Nanobody variants against the chemotaxis protein CheW

Target, the chemotaxis protein CheW from Halobacteroidaceae: MNQLQSKGIVTDLELVIFRLNQKEYGVKVLETQEIIEMQEITRVPNVPKFIRGIINLRGQIIPTIDLKKRFNLKESKKPIEERIIIVEAEGNKVGIVVDEVIEILDLSNKQISPSVKINREINEKYLKKVFKFKDRSLILLNLTPILSPDKIKEVGLNNVQKD

Starting design, a nanobody, with residues numbered straight along the chain: QVQLQESGGGLVQPGGSLRLSCAASGSSVIFLLMGWYRQPPGKQREWVATITYALVTDYADSVKGRFAISRDNAKNTVYLQMNDLKPEDTAVYYCNANYLGSNSWGQGTQVTVSS

Predicted complex (target, then binder):
């Protein structure tokens, strides 16, 4: 253990905590619009496999992605209570399908520490921070690269225009 | 258990204004989405407006430009400013809050717009 490892106190950090397989991930509440129950996702042809399709949310067409496939994760356990988290980064509003939403955590002014052992299955560009809080290992996602593929944006725009 | 309580309804003449409030009590949770729905006499409940924790707003076409939704995240309270009210705005107005995909509803407050 590095003797210079220090605890971090964070400000203004509220996270939506969710599960993919057996690990906990977070996205910032301020990047999140809402959480909805699974609904029929309309398939869109000729898209990468991580794009599940589109949903209609109060008249807005939203592209929806399978986050495990976006990360190239093997499915190790069938989801029981899938949810769609509507997120937005740099003008890209997207639904992300997750295995379970666990809670909303307010980590503002709380003590967190870096994770000592990091076994990463996910491309590092998708991760903003990996840390521990109260015996939980949490992976904070970087939504910008996750939501930026032109194909996701194209699916949302084309299907609104062809409504 | 989260309880939502609406207030601010009443009787108003066409063209008038009302401000509805809805406070969440019984828990200090963060609601990602709060909003207002209404049920006109003899009709189904319909969406009116929503506001996210990040203060992003959205409105039904029938109220856009006349109604304004806002929220105070520190108080877990959502507001609906209703201007230029019309007889068709007559309804019971319900507050809605969503936590992790589950919706909570208030008891409703009556708004009546008549000449």
């Amino acid at each position: 253990m590095n003797q210079l490892q220090s605890k971090g106190i964070v400000t203004d950090l509220e996270l939506v905590i969710f599960r993919l397989n057996q690990k906990e991930y977070g996205v910032k509440v301020l990047e999140t619009q809402e959480i909805i129950e699974m609904q029929e996702i309309t398939r869109v042809p000729n898209v990468p496999k991580f794009i599940r399709g589109i949903i209609n949310l109060r008249g807005q067409i939203i592209p929806t992605i399978d986050l495990k496939k976006r990360f190239n994760l093997k499915e190790s356990k069938k989801p029981i209570e899938e949810r769609i988290i509507i997120v937005e980064a740099e003008g890209n509003k997207v639904g992300i399908v997750v295995d379970e939403v666990i809670e909303i955590l307010d980590l503002s002014n709380k003590q967190i520490s870096p994770s000592v052992k990091i076994n990463r299955e996910i491309n590092e560009k998708y991760l903003k921070k990996v840390f521990k809080f109260k015996d939980r290992s949490l992976i904070l996602l970087n939504l910008t690269p996750i939501l930026s593929p032109d194909k996701i944006k194209e699916v949302g725009l084309n299907n609104v225009q062809k409504d | 258990q989260v309880q939502l309580q609406e207030s601010g309804g009443g009787l108003v003449q066409p063209g008038g204004s009302l401000r509805l409030s809805c406070a969440a009590s019984g828990s200090s949770v963060i609601f990602l989405l709060m909003g207002w729905y209404r049920q006109p006499p003899g009709k189904q409940r319909e969406w009116v407006a929503t506001i996210t924790y990040a203060l992003v707003t959205d409105y039904a076409d029938s109220v856009k430009g006349r109604f304004a939704i806002s929220r105070d995240n520190a108080k877990n309270t959502v507001y609906l400013q209703m201007n230029d009210l019309k007889p068709e705005d007559t309804a019971v107005y319900y507050c809605n809050a969503n936590y992790l995909g589950s919706n909570s509803w208030g008891q409703g407050t009556q708004v009546t717009v008549s000449s």

Every structure described here, and every gain, loss or standstill in binding, is a computed estimate, not a measurement.

What happens if three residues change at once, Val56Tyr/Tyr99Lys/Gly101Arg? Val56 sits in CDR2 and only grazes the target's Gln33. In CDR3, Tyr99 lies against the target's Ile104, while Gly101 lightly meets the target's Ile35 and Glu37.

Result: predicted binding is greatly reduced, so the starting design remains the working design. Arg101 gains a side-chain hydrogen bond to the backbone of the target's Val101, but Tyr56 and Lys99 find no steady partner. A charged lysine probably suits the nonpolar Ile104 poorly, though the three edits cannot be told apart here.

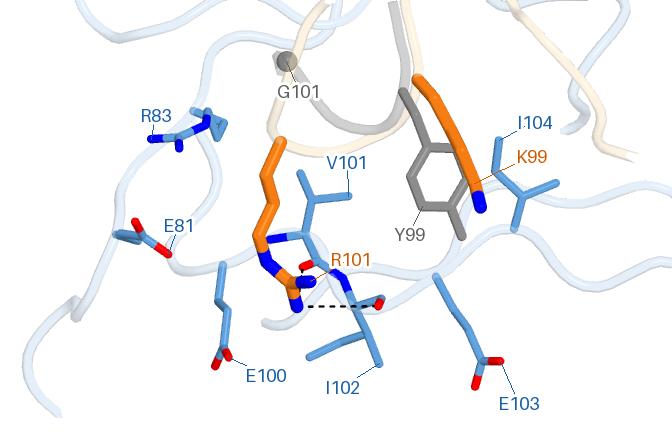
Close-up of Tyr99Lys and Gly101Arg near the target's Arg83, Val101 and Ile104, with old side chains gray, new ones orange and target residues blue. Only one of the repeated predictions is pictured each time, with dashes for its possible hydrogen bonds; the text goes by what most predictions agree on, which may be fewer bonds.

Can larger aromatic side chains find room? The next variant is Thr50Tyr/Asn98Tyr/Leu100Phe. Thr50, in CDR2, lightly touches the target's Arg58. In CDR3, Asn98 brushes the target's Ile35, and Leu100 rests on the target's Val101, Glu103 and Ile104.

Result: the variant comes out far behind in the prediction, and the working design is kept. The model settles on no reliable binding pose, so there are no new contacts to read. All three edits add bulk, which may be more than the interface can hold, but no single one can be blamed.

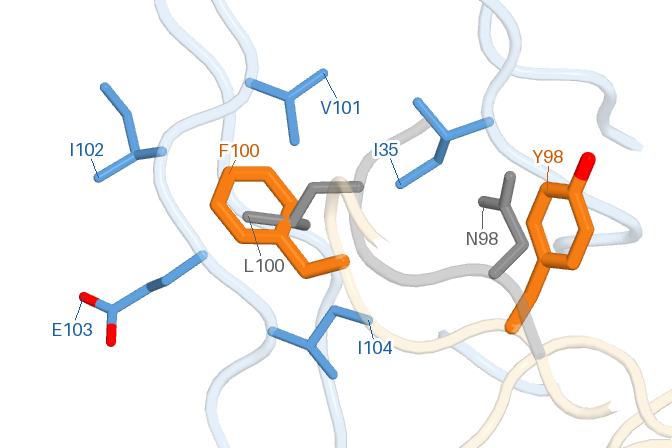
Close-up of Asn98Tyr and Leu100Phe with the target's Ile35, Val101, Glu103 and Ile104.

What does a longer nonpolar side chain do at position 56? The edit is Val56Met, made alone, where valine just grazes the target's Gln33.

Result: predicted binding is about unchanged, and the edit is not carried forward. Met56 now lies firmly against Gln33. One nonpolar side chain has replaced another, which may be why the extra contact brings so little.

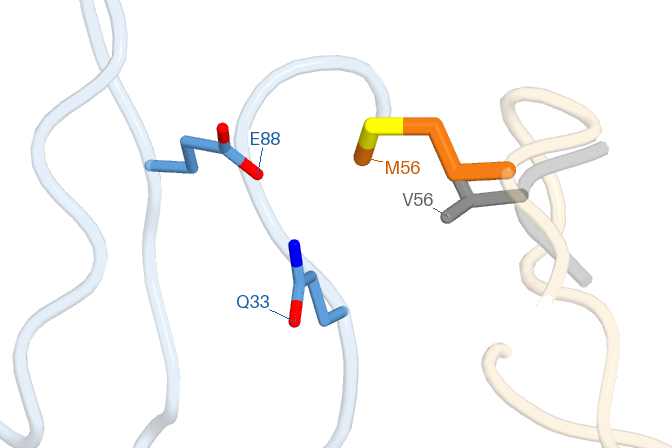
Close-up of Val56Met with the target's Gln33 and Glu88.

Now consider Leu33Tyr/Thr52Ser/Gly101Phe. Leu33, in CDR1, packs on the target's Glu34. Thr52, in CDR2, packs on the target's Gln33, and Gly101 still only skims Ile35 and Glu37. Does the trio help?

Result: the variant is predicted to diminish binding by a wide margin, and the working design stands. Yet Tyr33 still meets Glu34, Ser52 still meets Gln33, Phe101 reaches the target's Arg83, and Val56 packs on Gln33. The one listed loss is Leu100's contact with the target's Val101. That seems too small to explain the drop.

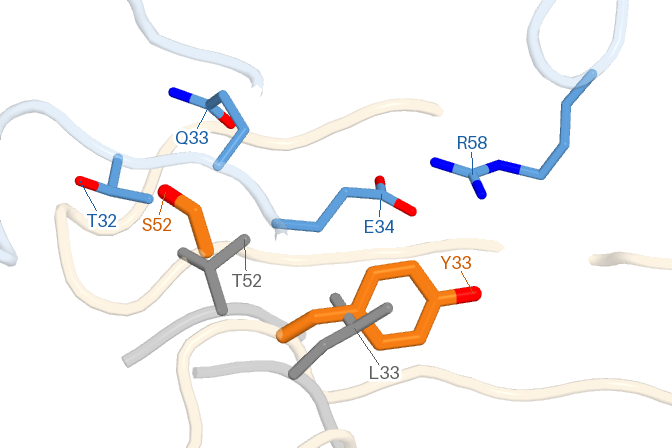
Close-up of Leu33Tyr and Thr52Ser with the target's Gln33, Glu34 and Arg58.

Was the phenylalanine responsible? Gly101Phe is now tried alone, replacing a glycine with few contacts to lose.

Result: predicted binding is about unchanged, and glycine stays. Phe101 makes only light contact with the target's Arg83 and Val101, which fits its small effect. On its own, then, this edit does not account for the previous variant's large drop; Leu33Tyr, Thr52Ser or the combination remains suspect.

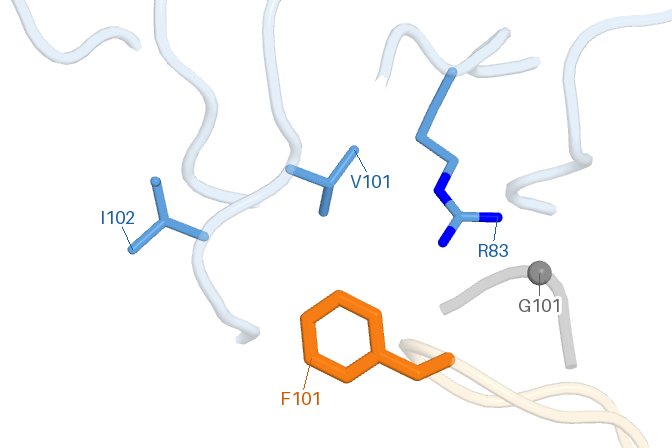
Close-up of Gly101Phe, with the old binder laid onto the new pose, beside the target's Arg83, Val101 and Ile102.

Could position 56 use a charge? Val56Arg swaps the small nonpolar residue beside Gln33 for a long, positive one.

Result: the variant comes out ahead in the prediction and becomes the working design, so Arg56 is carried forward. Its side chain hydrogen-bonds to the backbone of the target's Leu30 and forms a salt bridge with the target's Glu88. Elsewhere, the binder's Asp58 gains a salt bridge with the target's Lys93, while Leu100 loses Val101. Opposite charges at position 56 are a likely part of the gain.

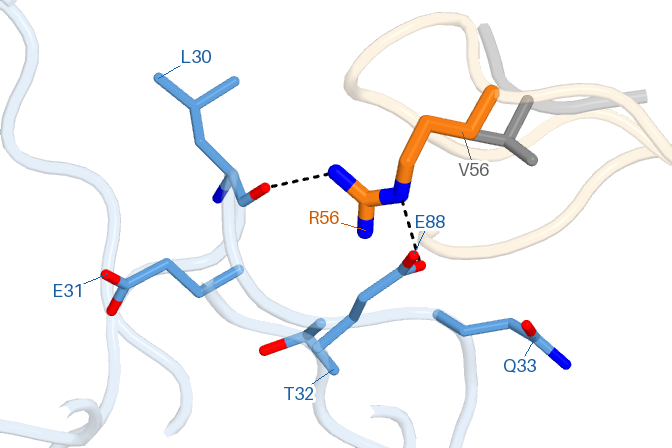
Close-up of Val56Arg with the target's Leu30, Gln33 and Glu88.

What if that arginine is taken out again, alongside two small changes? The variant is Thr52Ser/Arg56Val/Ser102Gly. Thr52 packs on Gln33, Arg56 holds Leu30 and Glu88 as just described, and Ser102, in CDR3, has no steady contact.

Result: predicted binding is improved, and all three edits enter the working design. Val56 keeps packing on Glu88 without the salt bridge, Ser52 touches the target's Thr32 and Gln33 lightly, and Gly102 touches nothing steadily. Leu33 gains packing and a backbone-to-backbone hydrogen bond with Gln33, and Ile30 gains the target's Val29. Against that, Leu32 loses the target's Val16 and Tyr99 loses Ile104. The contacts do not show which edit matters.

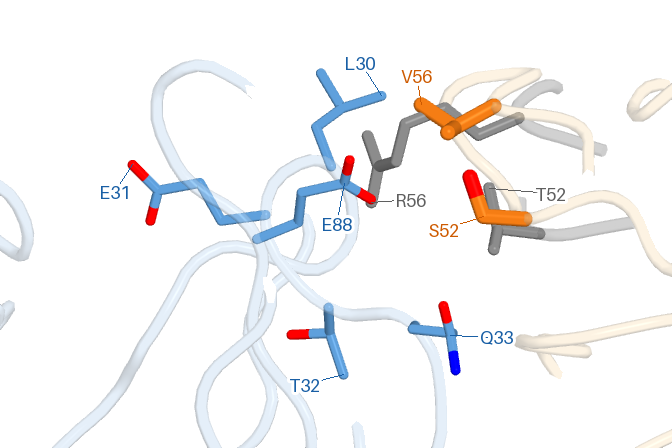
Close-up of Thr52Ser and Arg56Val with the target's Leu30, Thr32, Gln33 and Glu88.

How much does the charge at position 58 matter? Asp58, in CDR2, hydrogen-bonds to the target's Gln60 and forms a salt bridge with Lys93. The edit is Asp58Ser.

Result: predicted binding is about unchanged, and aspartate is kept. Ser58 makes no steady contact, so both polar links vanish at little predicted cost. Perhaps the charged pair gains little overall, since both partners must give up water to meet.

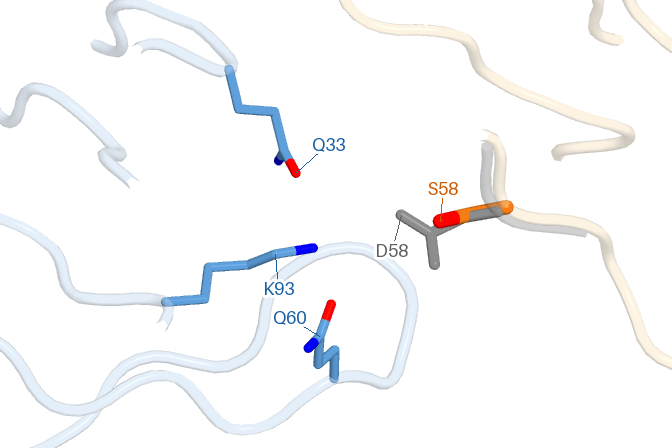
Close-up of Asp58Ser with the target's Gln33, Gln60 and Lys93.

And how much of Leu100 is needed? It now packs on the target's Val101, Ile102, Glu103 and Ile104. Leu100Ala trims it to a stub.

Result: predicted binding again stays about the same, and leucine remains. Ala100 keeps Glu103 and Ile104 but loses Val101 and Ile102, and the binder's Tyr53 loses a hydrogen bond to the target's Glu14. The small side chain is still nonpolar, which may be enough here.

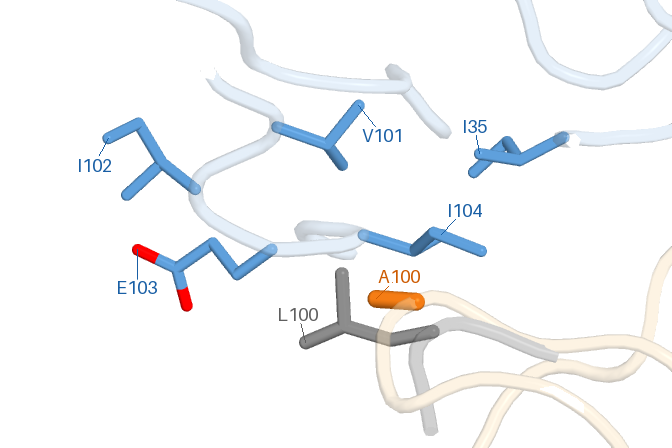
Close-up of Leu100Ala with the target's Val101, Ile102, Glu103 and Ile104.

Would a polar side chain serve at position 33? Leu33 packs on the target's Gln33 and Glu34 and shares a backbone-to-backbone hydrogen bond with Gln33. The edit is Leu33Gln.

Result: the variant is predicted to diminish binding, and leucine stays. The binder's new Gln33 keeps the backbone bond and the contact with Glu34, and adds a hydrogen bond to the target's Arg58, but no longer packs on the target's Gln33. Lost nonpolar packing probably outweighs the new polar link.

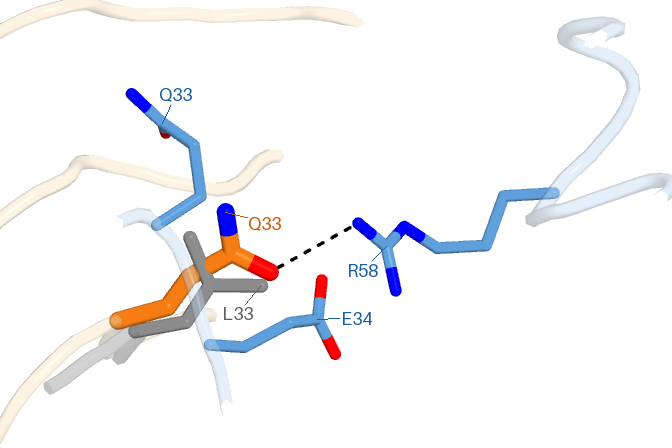
Close-up of Leu33Gln with the target's Gln33, Glu34 and Arg58.

Three CDR2 positions change together in Ser52Thr/Val56Met/Asp58Tyr. Ser52 lightly touches Thr32 and Gln33, Val56 packs on Glu88, and Asp58 links to Gln60 and Lys93. Does the loop tolerate this?

Result: predicted binding is greatly reduced, and the working design is unchanged. No dependable pose emerges, so the contacts cannot explain why. Val56Met alone made little difference in the starting design, which makes it a less likely culprit.

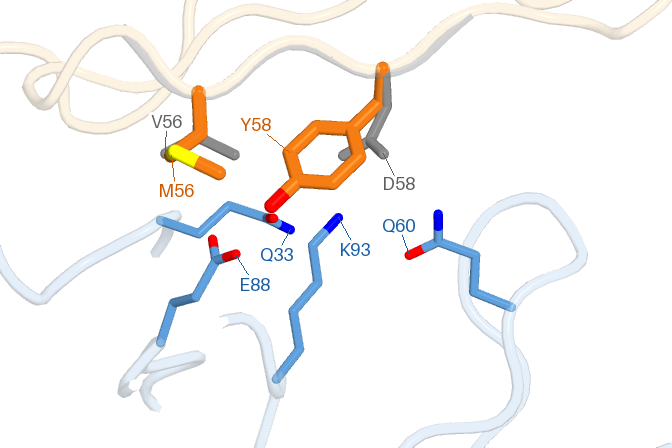
Close-up of Val56Met and Asp58Tyr, laid onto the earlier design's pose, with the target's Gln33, Gln60, Glu88 and Lys93.

What about Ser52Gly/Ala54Val/Leu100Phe? Ser52 has its light contacts with Thr32 and Gln33, Ala54 in CDR2 packs on the target's Leu30, and Leu100 covers the stretch from Val101 to Ile104.

Result: the variant falls far behind in the prediction, and none of its edits is kept. Again the model gives no trustworthy pose. Added bulk at 54 or 100 is a possible cause, but the edits are not separated.

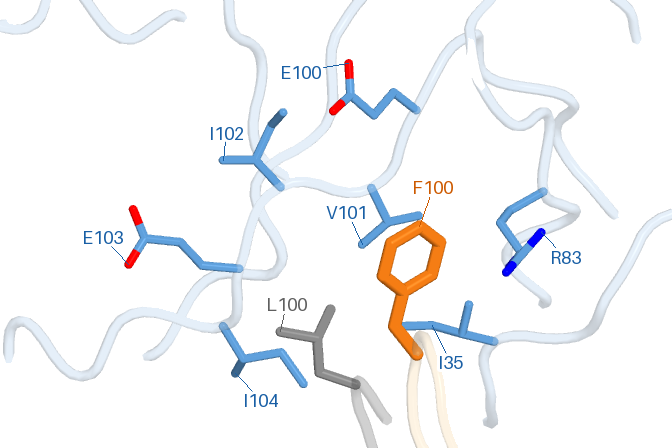
Close-up of Leu100Phe, laid onto the earlier design's pose, with the target's Ile35, Val101, Glu103 and Ile104.

Asn98 now packs on the target's Glu34, and its side chain hydrogen-bonds to the backbone of Ile35. What does Asn98Asp, nearly the same size but negatively charged, do?

Result: predicted binding is reduced, and asparagine stays. Asp98 only skims Glu34 and Ile35, and the binder's Ile30 and Leu32 both lose Val29. Repulsion between the new negative charge and Glu34 is a likely reason.

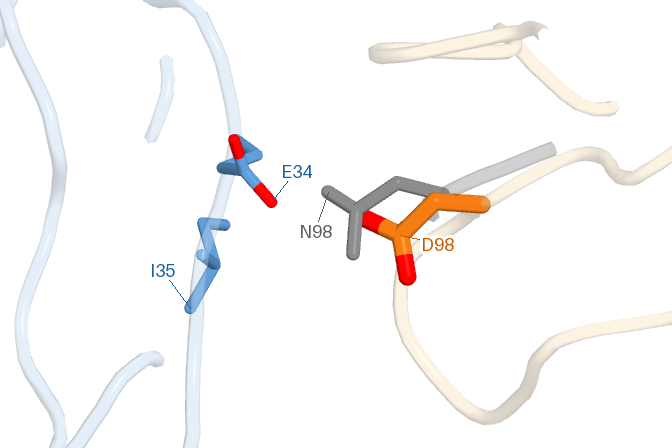
Close-up of Asn98Asp with the target's Glu34 and Ile35.

Next comes Leu33Asn/Val56Ile/Leu100Ala. Leu33 contacts Gln33 and Glu34, Val56 contacts Glu88, and Leu100 spans Val101 to Ile104. Can all three change together?

Result: the variant is predicted to diminish binding greatly, and the working design holds. No reliable pose is found. Leu100Ala alone was nearly neutral, so suspicion shifts to the polar Asn33, to Ile56 or to the combination.

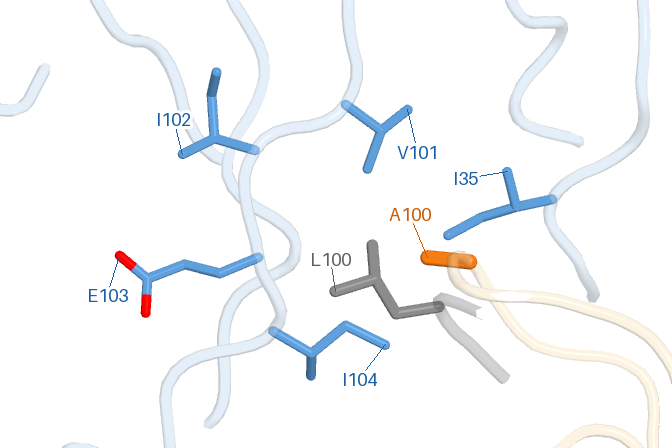
Close-up of Leu100Ala, laid onto the earlier design's pose, with the target's Val101, Ile102, Glu103 and Ile104.

Serine was tolerated at position 58. Is tyrosine? Asp58Tyr, made alone, replaces the partner of Gln60 and Lys93 with a large aromatic ring.

Result: predicted binding is greatly reduced, and aspartate stays. The model offers no dependable pose. Since losing the charge to serine cost little, tyrosine's size is the likelier problem. This edit alone could account for the earlier failure of Ser52Thr/Val56Met/Asp58Tyr.

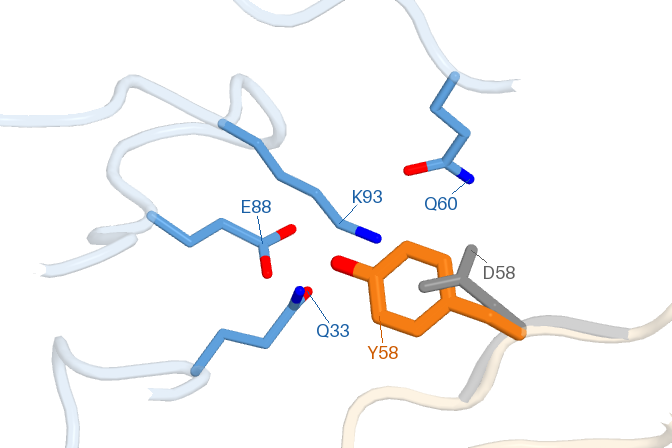
Close-up of Asp58Tyr, laid onto the earlier design's pose, with the target's Gln60, Glu88 and Lys93.

Finally, Leu32 in CDR1 packs on the target's Val29, Thr32, Glu34, Ile35 and Ile104. What does Leu32Gln do there?

Result: the variant comes out behind in the prediction, and leucine is retained. Gln32 keeps only Ile35. Ser52 gains packing on Gln33, but Ile30 loses Val29, and Leu33 loses both its packing and its backbone bond with Gln33. A polar side chain probably fits poorly among these nonpolar neighbors.

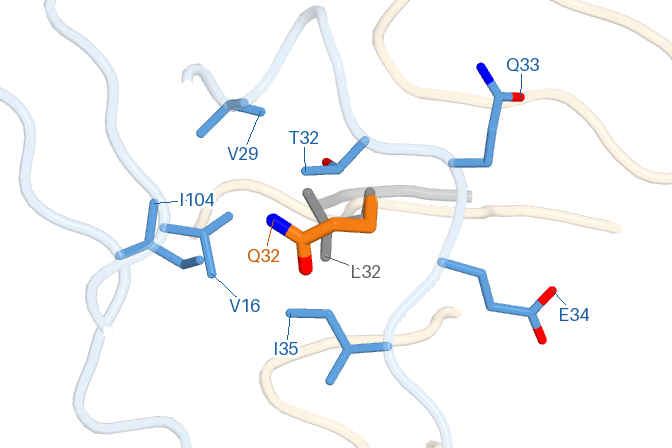
Close-up of Leu32Gln with the target's Val29, Glu34, Ile35 and Ile104.

The best design overall is the one made by Thr52Ser/Arg56Val/Ser102Gly. It differs from the start only by Ser52 and Gly102, since position 56 is valine again, and its predicted binding is far better than the start's.

Final design: QVQLQESGGGLVQPGGSLRLSCAASGSSVIFLLMGWYRQPPGKQREWVATISYALVTDYADSVKGRFAISRDNAKNTVYLQMNDLKPEDTAVYYCNANYLGGNSWGQGTQVTVSS

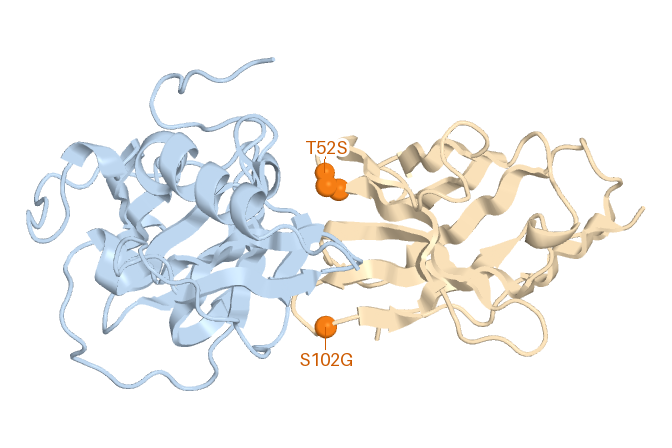
The whole final complex, with the target pale blue, the binder pale orange and the side chains that differ from the start shown as orange spheres.

What does this target want from a binder? The predictions favor a nonpolar CDR1 core: Leu32 against Val29, Ile35 and Ile104, and Leu33 against Gln33 and Glu34. Glutamine weakens either position. In CDR3, they favor a neutral, polar Asn98 beside Glu34 and the backbone of Ile35, and a nonpolar residue at 100, where alanine nearly matches leucine. Phenylalanine there appears only in failed combinations, so its own effect is unknown.

In CDR2, position 58 accepts aspartate or serine but not tyrosine. Position 56 is more flexible: arginine helps in the starting design, yet valine belongs to the best one. Small residues at 52 and 102 accompany the final gain, though their separate contributions remain unresolved. The main things to avoid are polar replacements in the CDR1 core, negative charge near Glu34 and a bulky ring at position 58.